The target is a DUF1905 domain-containing protein from Nocardioides.

Target sequence: MESAAAGGEPDGGGTWEFEAEPWPYETGSWVFVTLPEDVDEEVRLLSGPRRGFGSVRVEVSCGSSTWSTSVFPSADGFVLPLKAAVRRAELLEVGSPARFTLRLL

Starting nanobody, numbered sequentially along its chain: QVQLQESGGGLVQAGGSLRLSCAASGSISNIIVMGWYRQAPGKEREFVAAIIFFGGLRYADSVKGRFTISRDNAKNTVYLQMNSLKPEDTAVYYCAVPLVSRTDRLYWGQGTQVTVSS

Here is the predicted structure of the unmutated complex.
């Protein structure tokens, strides 16, 4: 099973590409994507033991936007928050799949 | 700005219990995780427990089974129920929240002292 994202990035064992559908949290103040199972498993493996809040720092790219954030543990796997500015810039909408590149920091 | 107000600290005998509270106010829409850290004299601040609002509870190994973190359904308030307290639990307990966009930085409360005597 291929565990790394396809693309031009060097094989460093900490970068993935995936598609995911944005979903709203509570009143829609926050919008997230859930990491696909294979990406979630690899992030858990490569980021080592969970410390503090259990979040993992990442750099994310979507379209022309690149930003730093963290993925947070949840019952369904790590979730990635999507800032409002990024959602506007990349026209990300709830229920519409988008492609992300995620790199461990 | 987020404001965090801790309460519930005090002096307690070993084996006893305390319940800490942390109420968040201000710009709370950015809060999806709340937790507790503690700092004993001469030591670094260490993680105690966290609640992730859409999943998951986390505990430091040293408190697992004795401490329980919970959240009030109707409020932006979390609680730390501390049972079977030991002298080594003596510390200032701080409520903490990460900024969603930068979890390498935490907002802190002012702290509440917990003292466990033998």

All structures and binding changes described here are computed by a model rather than measured.

## Step 1: Gly56 in CDR2

All told, the G56Y variant is predicted to bind the target far more weakly than the starting design. The binder's Gly56 has no lasting contact with the target, and with tyrosine in its place the complex cannot be modelled reliably. Contacts therefore do not explain the loss. The starting design remains the running best.

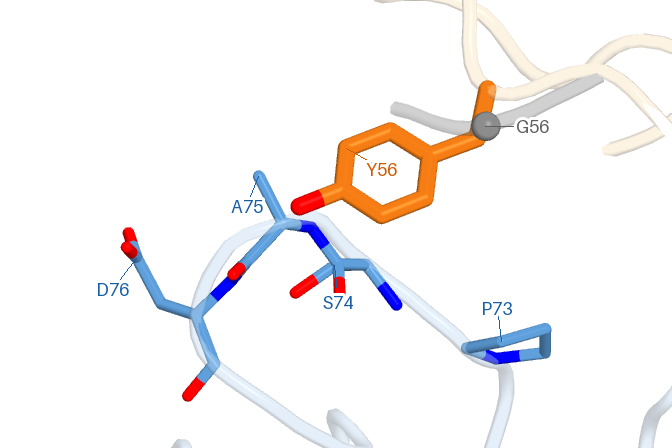
G56Y overlaid on the earlier design's pose near target Pro73 to Asp76, with the old side chain in gray, the new one in orange and target residues in blue. Only one of the repeated predictions is pictured each time, with dashes for its possible hydrogen bonds; a bond that most other predictions lack is treated as absent in the text.

## Step 2: Leu106 in CDR3

Within the binder, the L106W change decreases predicted affinity for the target. Leu106 rests against the target's Phe53, a loop residue. The tryptophan variant has no dependable binding geometry, so it is only an inference that the rigid indole is too large for this spot. Leucine stays.

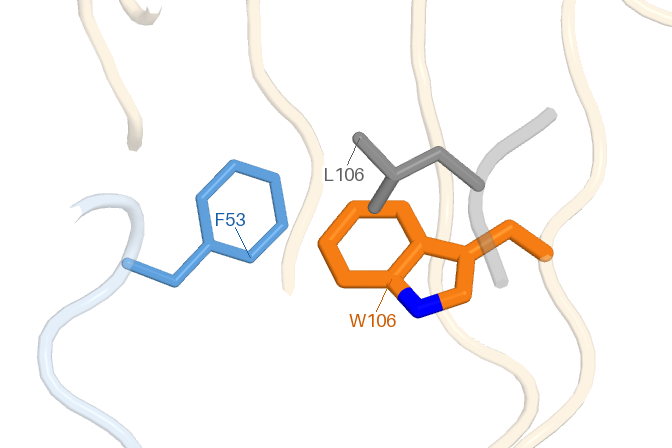
L106W beside target Phe53.

## Step 3: Ala96 in CDR3

The A96W variant is expected to bind the target much worse. Alanine's methyl group only grazes target Phe53, and the model cannot settle on a placement for the variant. A light contact need not mean spare room, and tryptophan may overfill the space. The mutation is dropped.

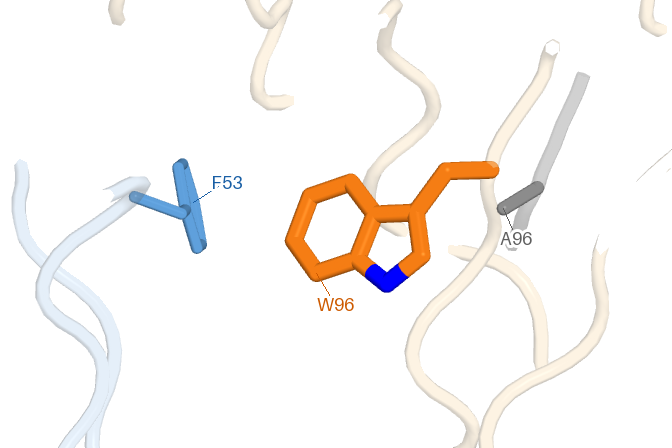
A96W beside target Phe53.

## Step 4: Pro98 in CDR3

P98I: a better binder by prediction, and the new running best. Proline packs against target Phe53, whereas isoleucine reaches both Phe53 and Phe72. A branched aliphatic side chain plausibly suits the space between these rings, and removing proline may also free the CDR3 backbone.

Elsewhere, binder Phe47 gains contact with target Phe53, and binder Arg58 forms a hydrogen bond to that residue's backbone. The backbone of binder Thr103 bonds to target Ser70, while binder Ile32 loses touch with target Phe32.

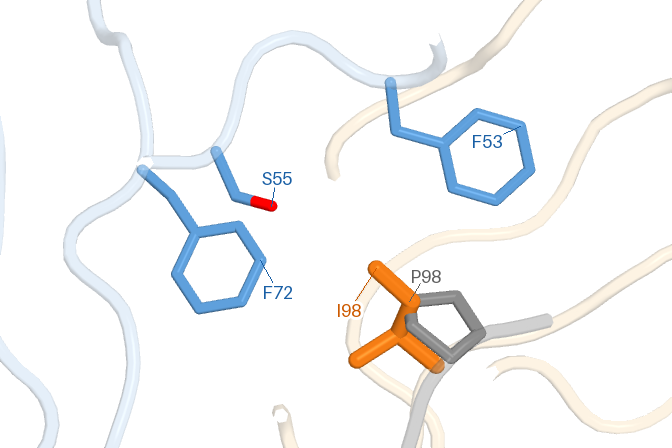
P98I with target Phe53, Ser55 and Phe72.

## Step 5: Gly56 in CDR2

By the model's reckoning, the G56Y variant, now built on Ile98, is a stronger binder than the running best. Where glycine offers no stable contact, tyrosine lies against target Pro73, Ser74 and Ala75, a stretch that likely suits a flat ring. Binder Ile32 regains target Phe32, and binder Phe54 trades target Phe72 for Trp23.

The mutation is carried forward. Only P98I separates this variant from that of step 1, so a mutation's predicted effect can reverse with a change in another loop.

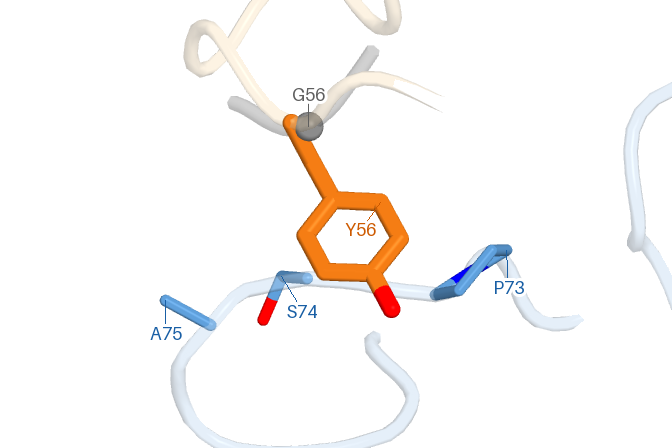
G56Y with target Pro73, Ser74 and Ala75.

## Step 6: Phe54 in CDR2

Where F54R is made, the binder's predicted affinity climbs. Phe54 touches target Trp23, Tyr25, Phe32 and Val79. Arginine keeps the Trp23 and Tyr25 contacts and adds a salt bridge to target Asp76.

The binder's neighboring Phe53 takes over target Phe32 and Val79, though its backbone loses a hydrogen bond to target Tyr25. The design thus seems to gain a charge pair at little cost in hydrophobic packing. The running best now carries P98I, G56Y and F54R.

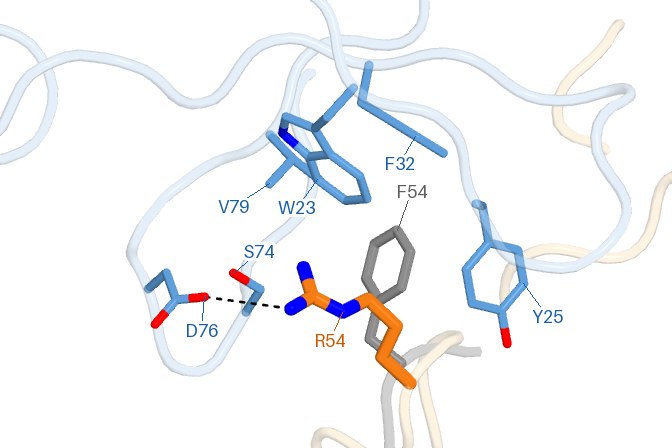
F54R among target Trp23, Tyr25, Phe32, Asp76 and Val79.

## Step 7: Thr103 in CDR3

All told, the T103D variant binds the target far more weakly in the model. Threonine hydrogen-bonds to target Arg57 and Ser70 and packs against Ser70 and Phe72. Aspartate retains only a glancing contact with Arg57, and a new salt bridge from binder Asp104 to that arginine does not make up the difference. A carboxylate is probably too costly to desolvate against this strand surface. Thr103 stays.

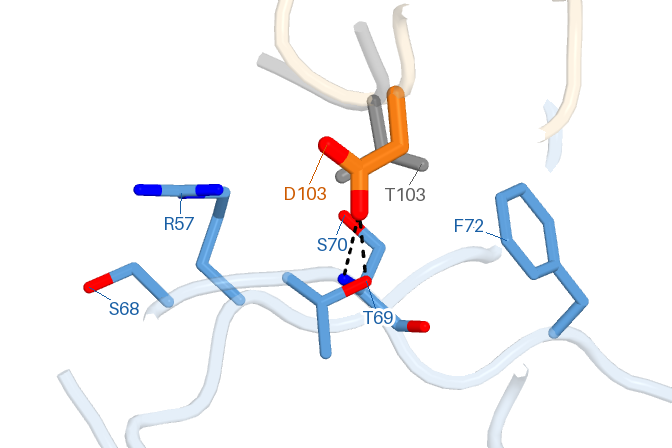
T103D near target Arg57, Ser70 and Phe72.

## Step 8: Ile52 in CDR2

Within the binder, the I52W change leaves computed affinity about where it is. Isoleucine contacts target Pro73. Tryptophan adds target Phe53, Ser55 and Phe72, along with a hydrogen bond to the Phe53 backbone. However, binder Val33 and Ile98 both lose target Phe72, so the indole may simply replace packing that others supply. The running best is unchanged.

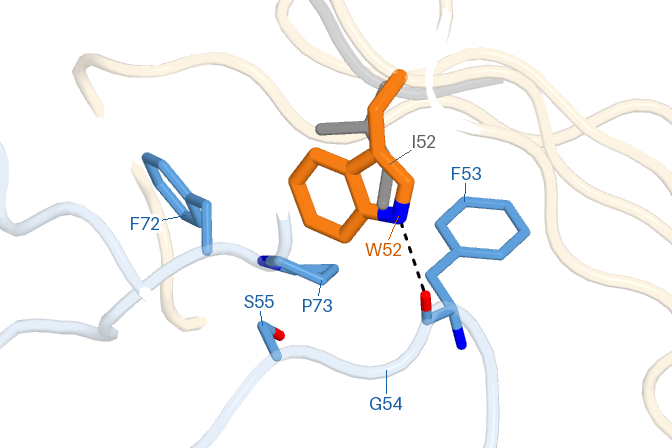
I52W with target Phe53, Ser55, Phe72 and Pro73.

## Step 9: Arg58 in CDR2

The R58M variant is expected to bind the target worse. Arginine hydrogen-bonds to the backbone of target Gly52 and lies along Phe53 and Gly54 of the same loop. Methionine cannot donate that bond and meets target Pro73 instead.

Target Gly52 exchanges binder Phe47 for Ile98 and Leu106, and binder Tyr37 bonds to the backbone of target Phe53. This reshuffling suggests that Arg58, which is retained, helps position the loop.

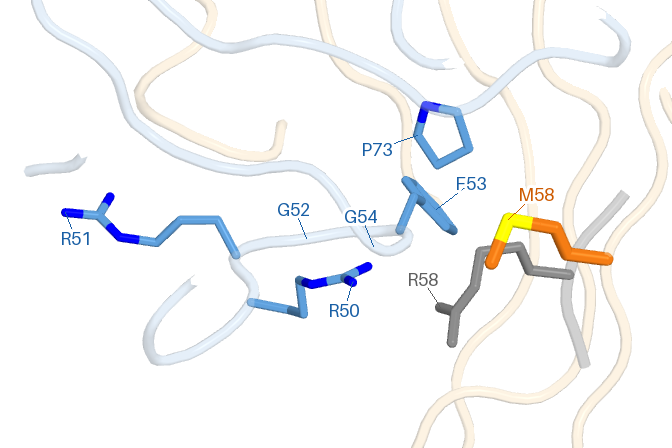
R58M beside target Arg50 to Gly54 and Pro73.

## Step 10: Thr103 in CDR3

T103V: essentially no change in predicted binding. Valine has nearly the shape of threonine but no hydroxyl. The hydrogen bonds to target Arg57 and Ser70 disappear, while packing against target Ser70 and Phe72 persists and extends to Thr69. Fit may matter more here than the bonds, whose worth is partly offset by the bonds to water they replace. The running best keeps threonine.

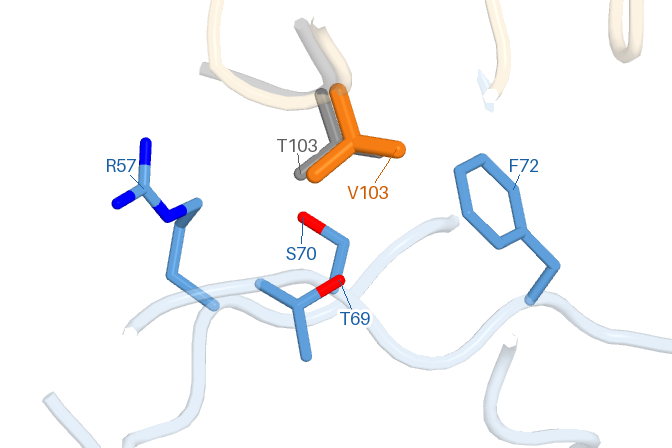
T103V with target Arg57, Thr69, Ser70 and Phe72.

## Step 11: Gly35 in CDR1

By the model's reckoning, the G35M variant is a much weaker binder than the running best. Glycine scarcely reaches target Phe53, and methionine packs against it. In exchange, binder Tyr37 loses that residue, and binder Arg58 loses both its bond to target Gly52 and its contact with Gly54. Methionine apparently takes space that the target loop needs, and it is not adopted.

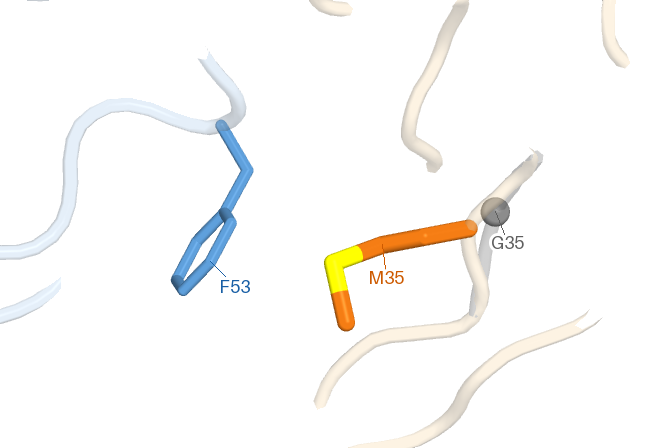
G35M beside target Phe53.

## Step 12: Ile52 in CDR2

Where I52V is made, the binder's modelled affinity is roughly preserved. Shorter by one carbon, valine gives up isoleucine's packing against target Pro73 and merely brushes it and Phe72. Since tryptophan is also tolerated, this position seems permissive about the size of a hydrophobic residue. Ile52 remains.

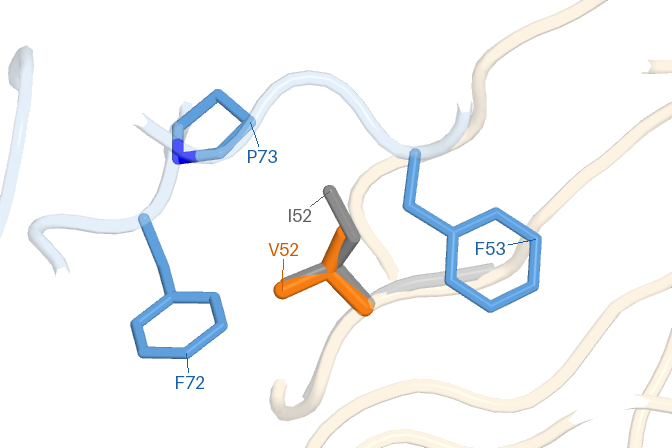
I52V near target Phe53, Phe72 and Pro73.

## Step 13: Arg54 in CDR2

All told, the R54Y variant is predicted to bind the target far more weakly. Tyrosine contacts target Tyr25, Phe32, Ser74 and Val79 and bonds to the backbone of Pro73, but forfeits arginine's Trp23 contact and Asp76 salt bridge.

Binder Phe53 also loses target Val79, and binder Thr103 loses its backbone-mediated bonds with target Ser70, although binder Asp104 pairs with target Arg57. Both aromatic residues seen at position 54 trail arginine, which points to the value of its charge. Arg54 is kept.

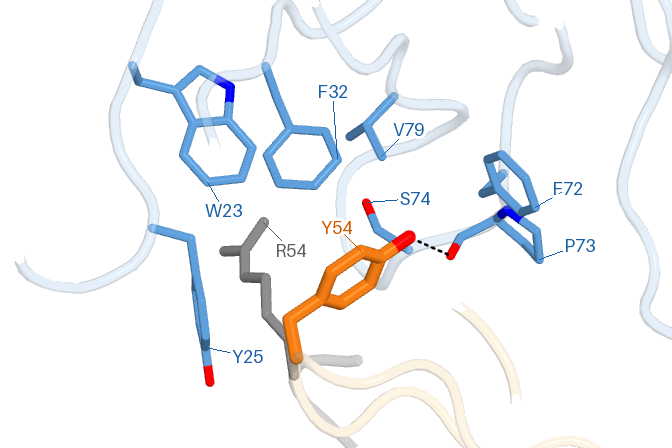
R54Y among target Trp23, Tyr25, Phe32, Pro73, Ser74 and Val79.

## Step 14: Thr103 in CDR3

Within the binder, the T103I change lowers predicted affinity. Isoleucine keeps the packing against target Ser70 and Phe72 without threonine's hydrogen bonds. It also reaches target Pro81, which binder Val100 then loses. Valine lacks the same bonds at no evident cost, so the extra bulk is the likelier cause. The mutation is set aside.

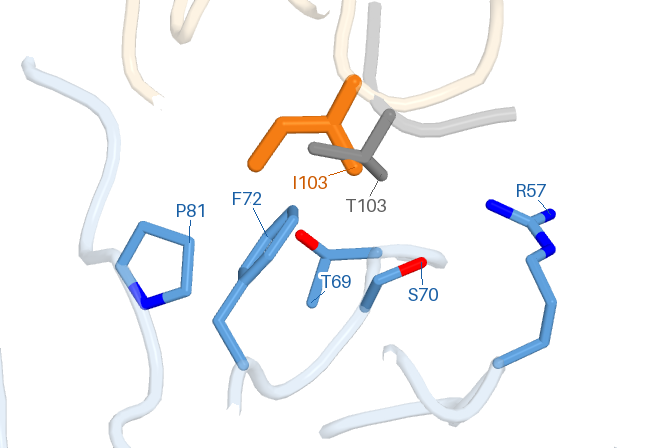
T103I with target Arg57, Ser70, Phe72 and Pro81.

## Step 15: Arg58 in CDR2

The R58I variant is expected to bind the target far worse. Isoleucine only skims target Phe53, losing arginine's bond to Gly52 and contact with Gly54. As with methionine, binder Phe47 loses target Gly52, binder Leu106 gains it, and binder Tyr37 bonds to the target's Phe53 backbone. Target Trp30 also exchanges binder Ile32 and Phe53 for Asn30.

The position appears to need both reach and a hydrogen-bond donor: methionine has some of the reach, and isoleucine has neither. Arginine stays.

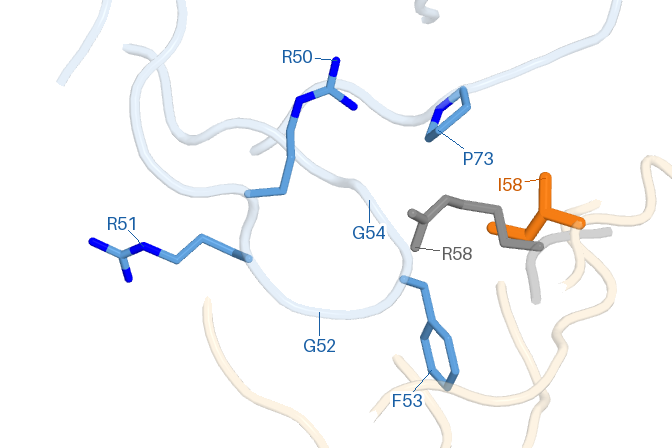
R58I beside target Arg50 to Gly54 and Pro73.

## Step 16: Phe53 in CDR2

F53R: a much worse binder in the model. The binder's Phe53 sits in a hydrophobic patch formed by target Trp23, Tyr25, Trp30, Phe32 and Val79. No trustworthy arrangement emerges for the arginine variant, so its contacts are unknown, but burying a charge here is presumably costly. Phenylalanine is retained.

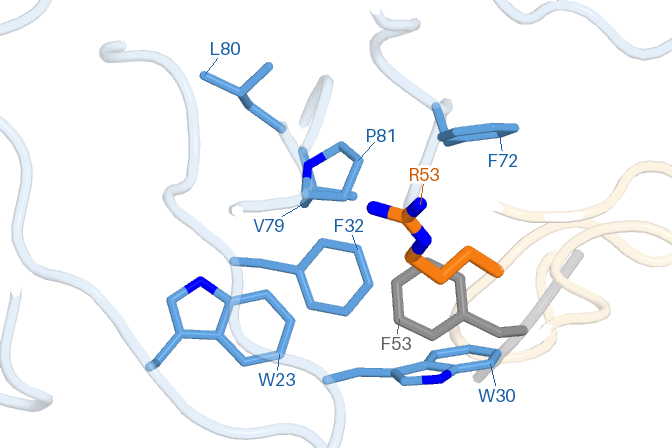
F53R overlaid on the earlier design's pose, near target Trp23, Trp30, Phe32 and Val79.

## Step 17: Tyr56 in CDR2

By the model's reckoning, the Y56R variant is a far weaker binder than the running best. Arginine still touches target Pro73 and Ser74 and adds a hydrogen bond to the Ser74 backbone. The contact with target Ala75 goes, as does that between binder Phe53 and target Trp30. These modest changes hardly explain so large a drop, though a flexible, charged chain may cover this surface less well than a ring. Tyr56 remains.

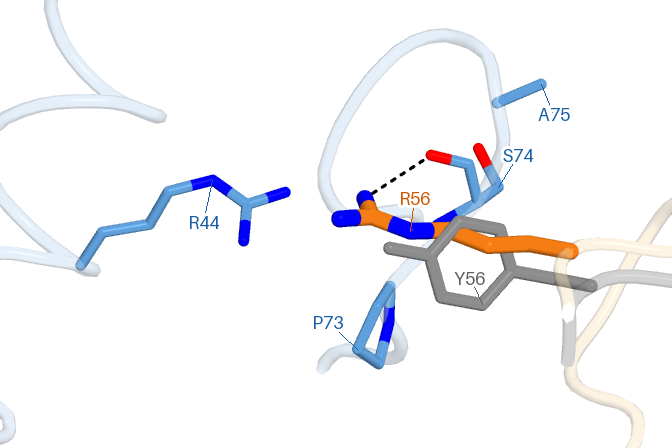
Y56R with target Arg44, Pro73, Ser74 and Ala75.

## Step 18: Ala50 in CDR2

Where A50T is made, the binder's predicted affinity falls steeply. Alanine and threonine both contact target Phe53, but in the variant binder Arg58 loses target Gly54 and binder Val100 loses target Pro81. The larger, more polar side chain may disturb the seating of the target's ring. Alanine is kept.

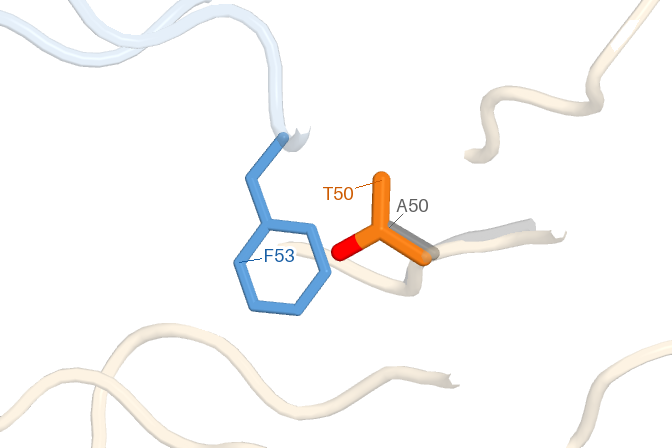
A50T beside target Phe53.

## What the predictions favor

The best design of the series is that of step 6, combining P98I, G56Y and F54R. It is predicted to bind far better than the start, and its interface is modelled with confidence.

Final sequence: QVQLQESGGGLVQAGGSLRLSCAASGSISNIIVMGWYRQAPGKEREFVAAIIFRGYLRYADSVKGRFTISRDNAKNTVYLQMNSLKPEDTAVYYCAVILVSRTDRLYWGQGTQVTVSS

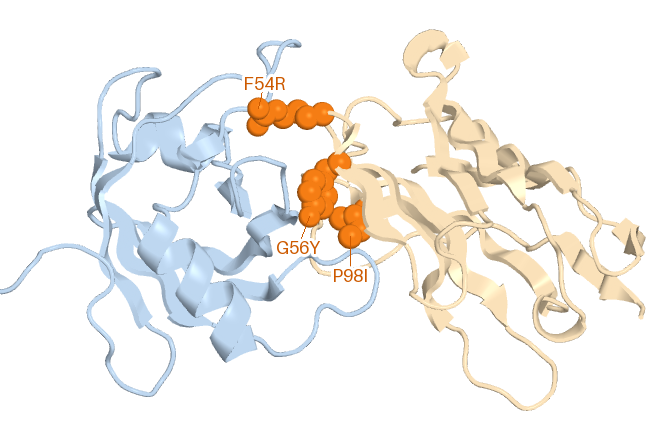
The final complex, with the target in pale blue, the binder in pale orange and the side chains that differ from the start as orange spheres.

The predictions favor a binder that cradles the target's Phe53 without crowding it. Binder Val33, Tyr37, Phe47, Ala50, Ala96, Ile98 and Leu106 surround that ring, and isoleucine at 98 also reaches target Phe72. Binder positions 35, 50 and 96 fare best small, and 106 prefers leucine to tryptophan. Binder Arg58 supplies a long hydrogen-bond donor for the backbone of the same target loop, a role neither hydrophobic replacement fills.

Elsewhere in CDR2, the model prefers phenylalanine at 53 for the target's aromatic patch, arginine at 54 to pair with target Asp76, and tyrosine at 56 against target Pro73 to Ala75, provided Ile98 is present. In CDR3, position 103 calls for a compact, uncharged, branched residue, threonine or valine, against target Ser70 and Phe72. Binder position 52 accepts valine, isoleucine or tryptophan about equally.

On these predictions, the changes to avoid in the binder are added bulk at 35, 50, 96, 103 or 106, a charged residue in place of Phe53, Tyr56 or Thr103, and the loss of Arg54 or Arg58.